# Nanobody mutations at a loop and helix surface of a ComF family protein

The nanobody covered a surface of a ComF family protein from Rikenellaceae formed by a largely hydrophobic loop, the helix leading into it and a second helix near the C-terminus. All structures and outcomes described here were computed, and none was tested experimentally.

Target sequence: MSILSDIIADVRSLVVPRSCPICGGPMPRGQTVVCTACEATAPLTMLWEERANAMHERFWGLLPVEEASALLWYVEGSPWRDAVHRFKYAGRWLSAYDLGRWYGALLRESGAYADVDVIIPVPLHWRRRLWRGYNQAEYLAEGMAREMGLEVDRHSLCRHRYNASQTSQSHADRWDNVEGIFRVRNGKALENKHILLVDDVFTTGATIMSLGETILRAVPSARLSVAVLATTRRSLRLEP

Starting nanobody: EVQLVESGGGLVQAGGSLRLSCVASGITIEGSYMAWYRQPPGNERDWVATIWRDRTFYADSVKGRFTVSRDNAKNTLYLQMNSLEPEDTATYYCWDLFARIWGQGTLVTVSS

Here is the predicted structure of the unmutated complex.
Amino acid sequence: MSILSDIIADVRSLVVPRSCPICGGPMPRGQTVVCTACEATAPLTMLWEERANAMHERFWGLLPVEEASALLWYVEGSPWRDAVHRFKYAGRWLSAYDLGRWYGALLRESGAYADVDVIIPVPLHWRRRLWRGYNQAEYLAEGMAREMGLEVDRHSLCRHRYNASQTSQSHADRWDNVEGIFRVRNGKALENKHILLVDDVFTTGATIMSLGETILRAVPSARLSVAVLATTRRSLRLEP
Amino acid sequence: EVQLVESGGGLVQAGGSLRLSCVASGITIEGSYMAWYRQPPGNERDWVATIWRDRTFYADSVKGRFTVSRDNAKNTLYLQMNSLEPEDTATYYCWDLFARIWGQGTLVTVSS
């Protein structure tokens, strides 16, 4: 088993040149995620350097969140925007994992996430899982967990299955769909844990707020932090 | 029965101070996630301040003038409002996340 898969991986590395998933250019030796030029120009939010940052503020009055951060600004017209959308370019699951390692190292170095106990990727809707065959948040979380020295919990939270044929596109699909979507399957595993919730994109925050409220209602002793791959300045109300 | 009852509202002149109280019954507020909101006449309800464990957060419009606190022995949440302005005129509500309840509100009117 492992010998055959190792041989296949070795052959592929010999005949498929690595290219930067952001710009398509050559990958210099020693670079694992992106080329040097893209690393230097990455639209990093730097939110992890301040506890009461603009993303954390989005939860004030709504959800008790210890820390909140995003790795990247989602910049219109940027190669980074396209790459975040298309983790399908050469080694897409590897790219999400490698971005996770980068992100996890940054969060570890910041020190603010040192007391996190477990990483939980936001559960993907079952319909999307069947279509994609994977959850980007899961790969991102695995990369982060490796660098932060944490475990990834895929079992304690889930999304409900909706029978859309019964209700179709009712008015309940607005905010009511977000509320009540999630369920805690194993609350005991989460008792007294500081949970880092990981997702790919932060927009309104409704998904995180719904999930976080569900967790805290079921497990009041839990603590929550949030880390996402990308957000926009508009989503954080830094622009009109 | 779980209840939040606000009090301490009234008429105050601009530049004055007022302290609102929110007495909780049927729940313990120690360590809870609690907030003050306000609804100006003819407007939507706006967030004012939050207290959670040892952390407090304030809307920009009240930062430096308002202080949220609680007395666990009295099971009471407070909002100390200083340097009041006419724009602070509103009905003030307290809210508890875990109980998912609002108080009935207390009216604050700031005259010029």
């Amino acid at each position: 088993m492992s010998i055959l898969s190792d041989i296949i991986a070795d052959v592929r590395s010999l005949v498929v040149p690595r290219s930067c998933p952001i710009c398509g250019g050559p990958m210099p030796r020693g670079q694992t995620v992106v080329c040097t030029a893209c690393e230097a120009t990455a639209p990093l939010t730097m939110l992890w350097e301040e506890r009461a940052n603009a993303m954390h503020e989005r939860f004030w009055g709504l959800l008790p969140v210890e820390e909140a951060s995003a790795l990247l600004w989602y910049v219109e017209g940027s190669p980074w925007r396209d790459a975040v959308h298309r983790f399908k370019y050469a080694g897409r699951w590897l790219s999400a994992y490698d971005l996770g390692r980068w992100y996890g190292a940054l969060l570890r170095e910041s020190g603010a996430y040192a007391d996190v106990d477990v990483i939980i990727p936001v559960p993907l809707h079952w319909r999307r899982r069947l279509w994609r065959g994977y959850n980007q948040a899961e790969y991102l979380a695995e990369g982060m967990a490796r660098e932060m020295g944490l475990e990834v919990d895929r079992h304690s939270l889930c999304r409900h299955r909706y029978n859309a044929s019964q209700t179709s596109q009712s008015h309940a699909d607005r905010w009511d769909n977000v509320e009540g979507i999630f369920r805690v399957r194993n609350g005991k595993a989460l008792e007294n844990k500081h949970i880092l919730l990981v997702d790919d994109v932060f927009t309104t925050g409704a998904t995180i707020m719904s999930l976080g409220e569900t967790i805290l209602r079921a497990v009041p002793s839990a603590r929550l932090s949030v880390a996402v791959l990308a957000t926009t300045r508009r989503s954080l109300r830094l622009e009109p | 029965e779980v209840q939040l009852v606000e009090s301490g509202g009234g008429l105050v002149q601009a530049g004055g101070s007022l302290r609102l109280s929110c007495v909780a019954s049927g729940i313990t507020i120690e360590g809870s996630y609690m907030a003050w909101y306000r609804q100006p006449p003819g407007n939507e309800r706006d967030w004012v301040a939050t207290i959670w464990r040892d952390r407090t957060f304030y809307a920009d419009s009240v930062k430096g003038r308002f202080t949220v606190s609680r007395d666990n022995a009295k099971n009471t949440l407070y909002l100390q409002m200083n340097s009041l302005e006419p724009e602070d005129t509103a009905t003030y509500y307290c809210w508890d996340l875990f109980a998912r309840i609002w108080g009935q509100g207390t009216l604050v009117t700031v005259s010029s």

Residues are numbered sequentially along each chain, not by an antibody scheme. The target loop, G61 to E66, followed helix residues H56, F59 and W60, while the second helix presented E213, L216 and R217. Each trial made one nanobody mutation in the running best, initially the starting design, and was compared with it.

## Trial 1: W52->V

W52->V in CDR2 gave a large predicted loss. The tryptophan had lain against target P64, V65 and E66, whereas the variant could not be placed reliably. Valine was probably too small to cover this stretch of loop.

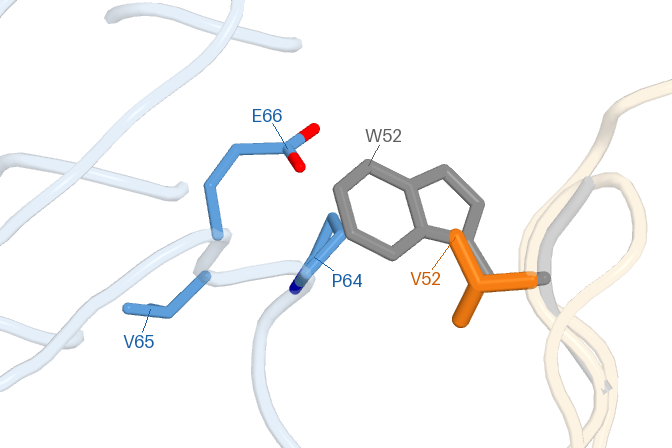
W52->V laid onto the earlier pose near target P64, V65 and E66, with the old side chain gray, the new one orange and target residues blue. Throughout, dashed lines are the polar contacts of just the one model drawn; the discussion ignores those that don't recur across predictions.

## Trial 2: F57->I

F57->I, also in CDR2, was predicted to destabilize the complex severely. Phenylalanine had rested against target H56 and W60, and the variant's binding mode was uncertain. A branched aliphatic group may substitute poorly for a flat ring beside these aromatic residues.

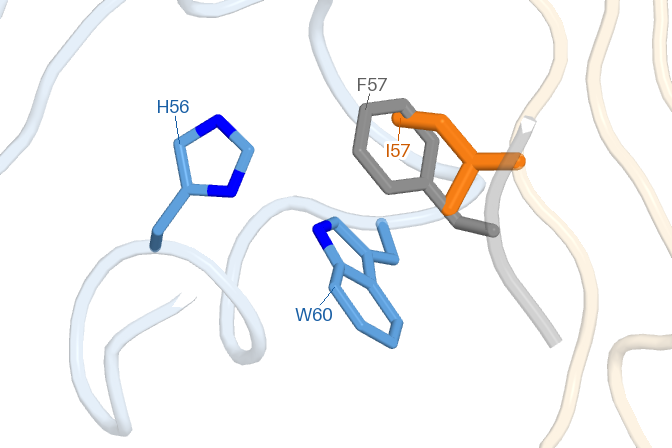
F57->I beside target H56 and W60.

## Trial 3: Y33->F

Y33->F in CDR1 improved predicted binding and became the running best. The ring kept its contacts with target G61, L62, L63 and P64, but the hydrogen bonds to the backbone of F59, G61 and L62 disappeared. Nanobody T50 gained a hydrogen bond to the target W60 backbone, and nanobody W52 lost touch with V65. Burying a hydroxyl in this nonpolar setting may have cost more than its bonds returned.

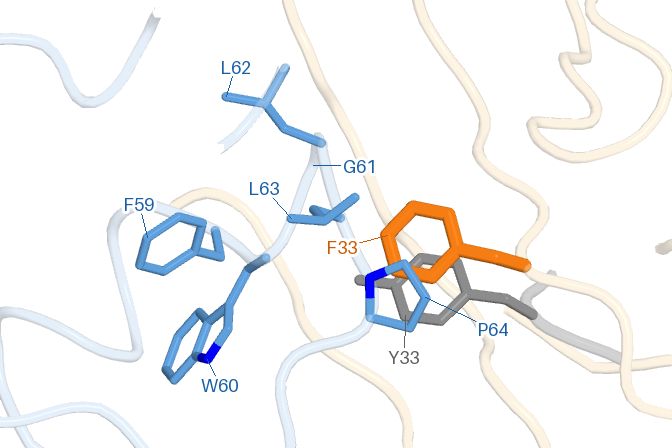
Y33->F with target residues F59 to P64.

## Trial 4: W52->S

With W52->S, predicted binding was weaker. Tryptophan had covered target P64, which serine only grazed. The small polar side chain presumably left the proline exposed, and W52 was retained.

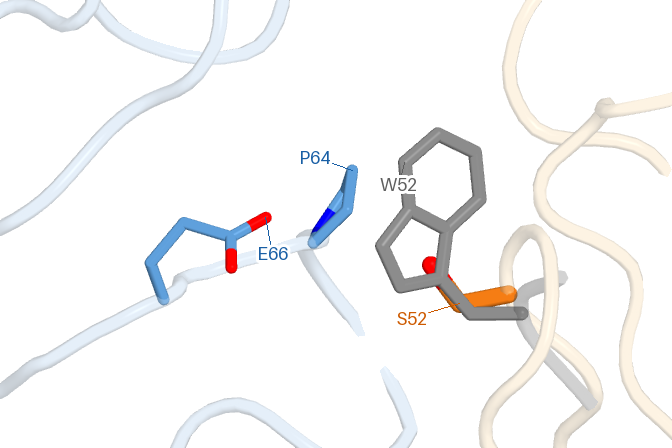
W52->S near target P64 and E66.

## Trial 5: W52->L

W52->L was predicted to bind more weakly. No dependable pose emerged to compare with tryptophan's contact at target P64. Together with valine and serine, leucine suggested that this site needed a broad ring rather than hydrophobicity alone.

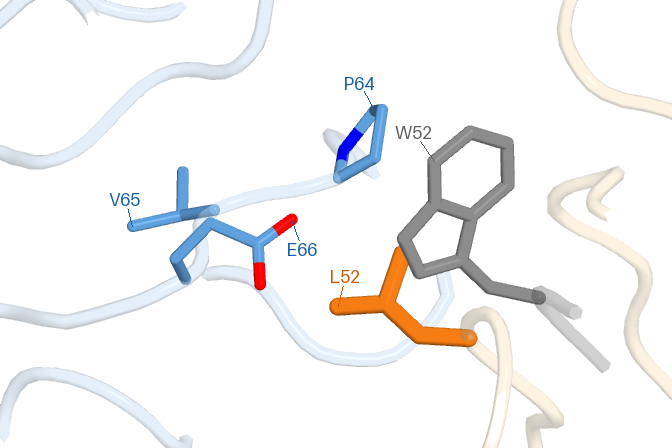
W52->L near target P64, V65 and E66.

## Trial 6: F33->L

F33->L greatly reduced predicted binding. Phenylalanine had spanned target G61 to P64, but the leucine variant had no well-defined position. Since both tyrosine and phenylalanine had fitted here, the ring was probably the essential feature.

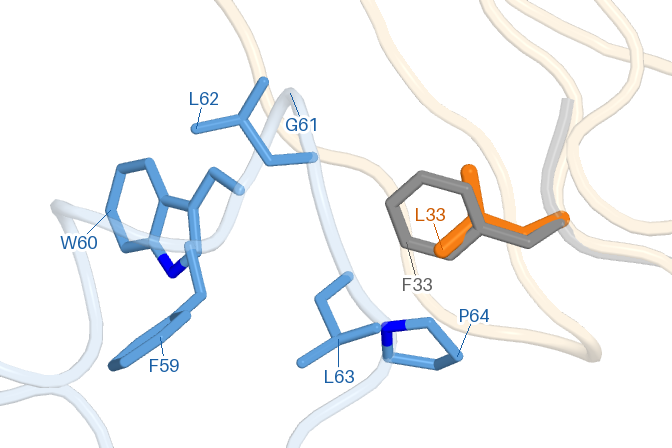
F33->L laid onto the earlier pose, with target F59 to P64.

## Trial 7: F57->M

F57->M produced a predicted loss. Methionine still reached target W60 but no longer H56. Elsewhere in the nanobody, R55 gained a salt bridge to target E66 and R100 a contact with E213, while L97 left P64. The flexible chain apparently could not replace the ring's coverage.

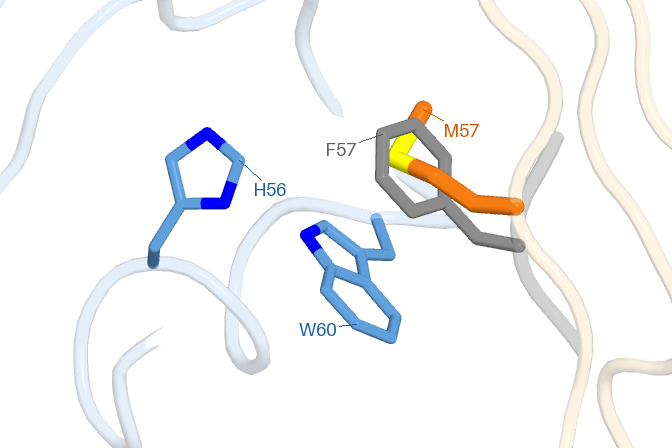
F57->M beside target H56 and W60.

## Trial 8: T50->N

Predicted binding was reduced by T50->N in CDR2. Threonine had touched target W60 and hydrogen-bonded to its backbone, while the variant's placement was unresolved. Asparagine can also donate hydrogen bonds, but its longer, more polar side chain may have fitted poorly.

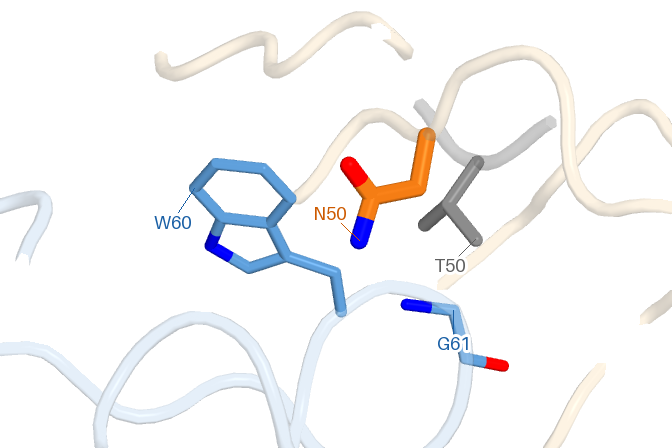
T50->N near target W60 and G61.

## Trial 9: T50->Y

T50->Y was predicted to bind far more weakly. Without a trustworthy pose, the fate of threonine's bond and contact with target W60 was unknown. Both replacements were larger than threonine, suggesting limited room, so T50 stayed.

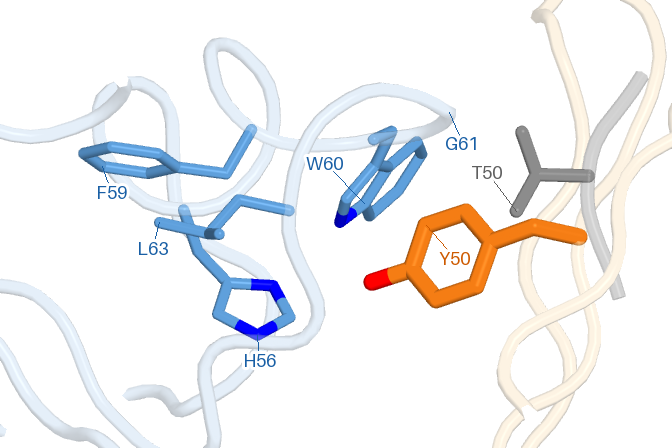
T50->Y among target H56, F59, W60, G61 and L63.

## Trial 10: F98->L

F98->L in CDR3 gave a large predicted gain and was carried forward. Phenylalanine had touched target L216, whereas leucine met both L216 and R217. Nanobody W52 also recovered its contact with target V65. Leucine may have sat more comfortably against the helix, although these modest changes did not explain the size of the gain.

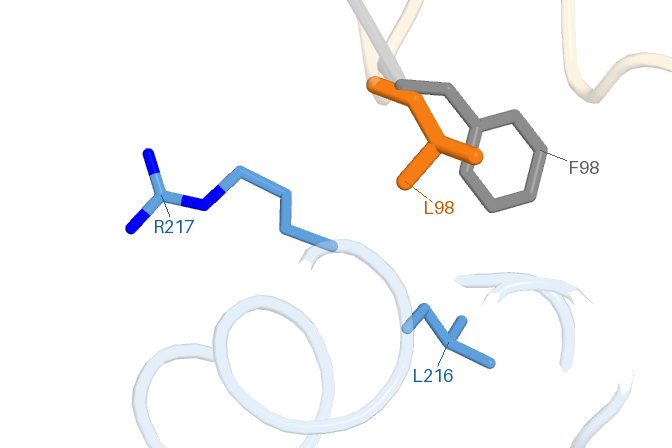
F98->L against target L216 and R217.

## Trial 11: R100->H

R100->H in CDR3 left predicted binding essentially unchanged. Arginine had formed a salt bridge with target E213 while lying against the similarly charged R217. Histidine gave up the bridge but stayed against R217 and hydrogen-bonded to it. Lost attraction and relieved repulsion may have balanced, and R100 was kept.

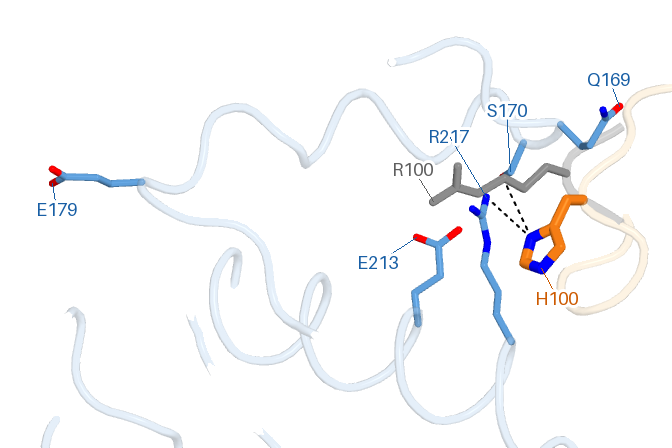
R100->H with target E179, E213 and R217 among the surrounding residues.

## Trial 12: R100->K

Predicted binding was also about the same with R100->K. Lysine kept the salt bridge to target E213 and added another to E179, but remained close to the positive R217. The backbone of nanobody L98 gained a hydrogen bond to R217. The added bonds brought no evident advantage, perhaps because water competed for these polar groups, and the running best stood.

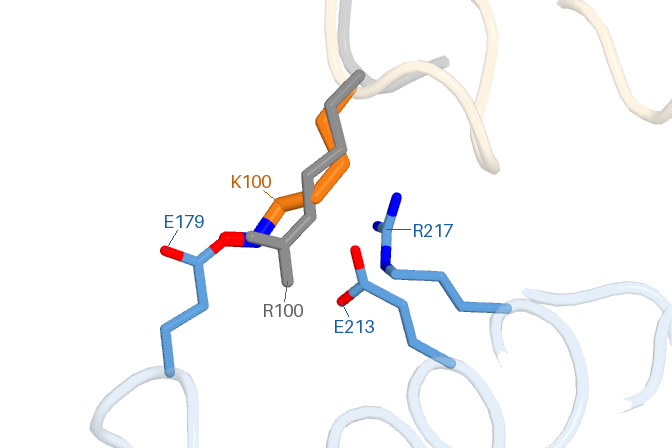
R100->K near target E179, E213 and R217.

## Trial 13: F33->L

F33->L, now tested in the design carrying L98, again caused a large predicted loss. Phenylalanine had covered target G61 to P64, and the leucine variant once more lacked a reliable pose. The CDR3 mutation evidently did not remove the need for a ring here.

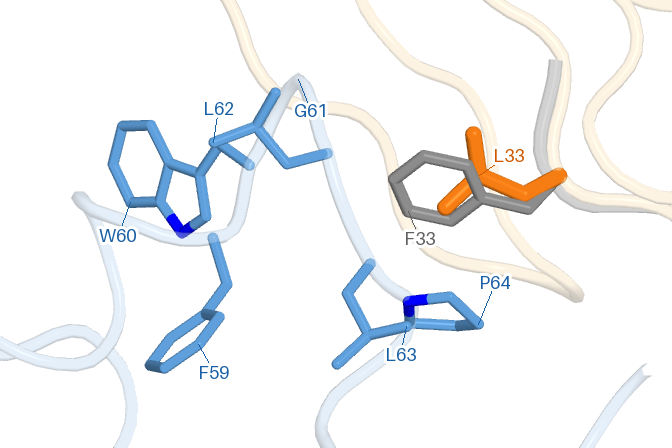
F33->L laid onto the earlier design's pose beside target F59 to P64.

## Trial 14: L97->F

L97->F in CDR3 was predicted to stabilize the complex and became the running best. Leucine had contacted target L63, P64 and E213; phenylalanine kept these and also reached L62 and L216. Nanobody F33 gained contact with target W60, nanobody W95 met L62, and nanobody R55 hydrogen-bonded to the E66 backbone, although L98 left target L216. The larger ring probably filled the hydrophobic space between loop and helix more completely.

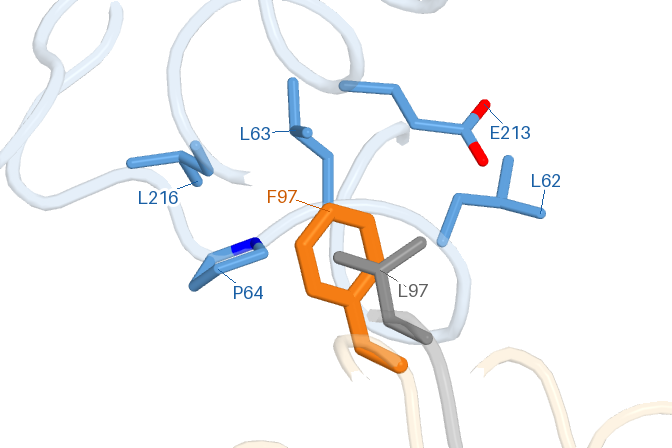
L97->F among target L62, L63, P64, E213 and L216.

## Trial 15: F57->R

Predicted binding was much weaker with F57->R. Arginine stayed against target W60 and formed a salt bridge with target E57, but lost H56. Nanobody W52 and R55 gained contact with target W60, R55 lost its bond to E66, and nanobody D60 was no longer near the like-charged E57. The better charge pairing apparently could not compensate for the missing ring.

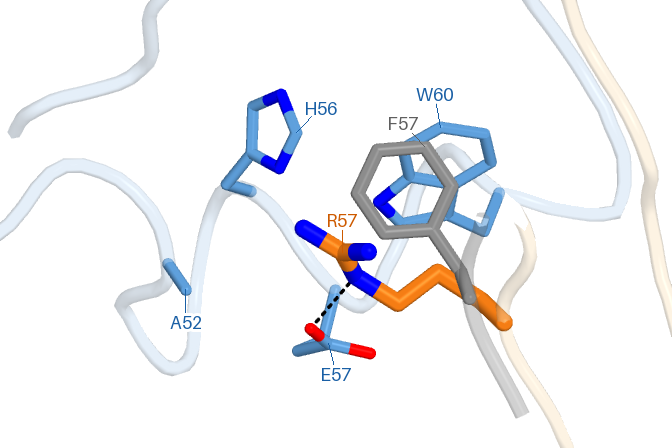
F57->R near target H56, E57 and W60.

## Trial 16: F57->L

F57->L resulted in a predicted loss. Leucine, like methionine and arginine, touched target W60 but not H56. Nanobody F33 and T50 lost their packing against W60 and R55 its bond to E66, although L98 regained target L216. Phenylalanine remained, probably the best fit because it spanned both aromatic residues.

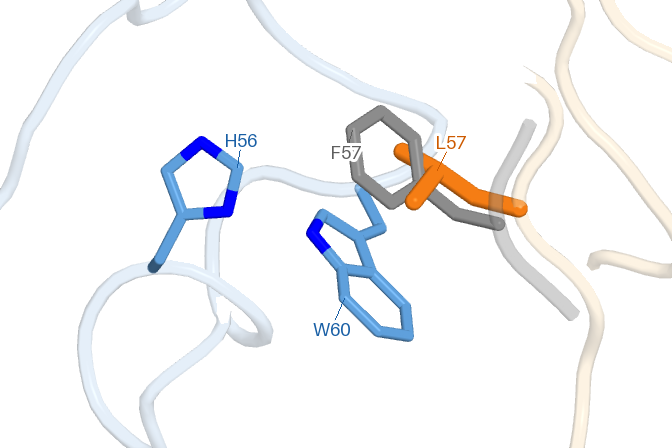
F57->L beside target H56 and W60.

## Final design

The best design overall came from trial 14 and carried Y33->F/L97->F/F98->L. It was predicted to bind much more tightly than the starting nanobody, with a confidently modelled interface.

Final nanobody: EVQLVESGGGLVQAGGSLRLSCVASGITIEGSFMAWYRQPPGNERDWVATIWRDRTFYADSVKGRFTVSRDNAKNTLYLQMNSLEPEDTATYYCWDFLARIWGQGTLVTVSS

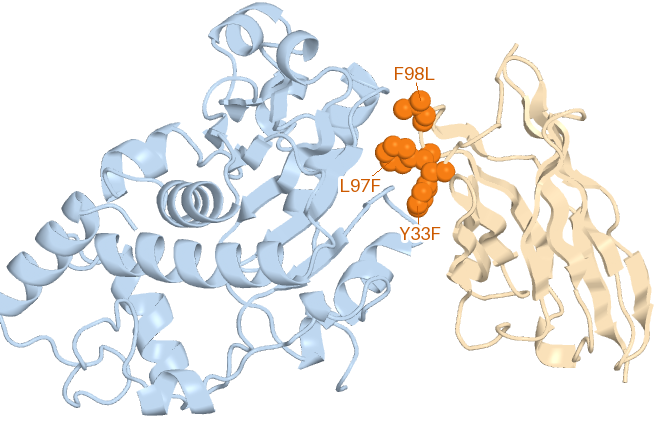
The final complex, with the target pale blue, the nanobody pale orange and side chains differing from the start as orange spheres.

## What the predictions favor

The predictions favor aromatic coverage of the target surface from H56 to E66. On the nanobody, this means F33 over target W60 to P64, W52 along P64 to E66, F57 against H56 and W60, and F97 between the loop and L216. Position 50 suits a small hydrogen-bonding residue such as threonine, and position 98, beside target R217, prefers leucine to phenylalanine. Position 100 tolerates arginine, lysine or histidine. Other contacts, including nanobody Y37 with the target G61 backbone and nanobody R53 with E66, were not tested by mutation.

The predictions argue against non-aromatic side chains at 33, 52 and 57, the tyrosine hydroxyl at 33, and larger residues at 50. Added salt bridges brought no predicted gain in these trials and did not make up for a lost ring.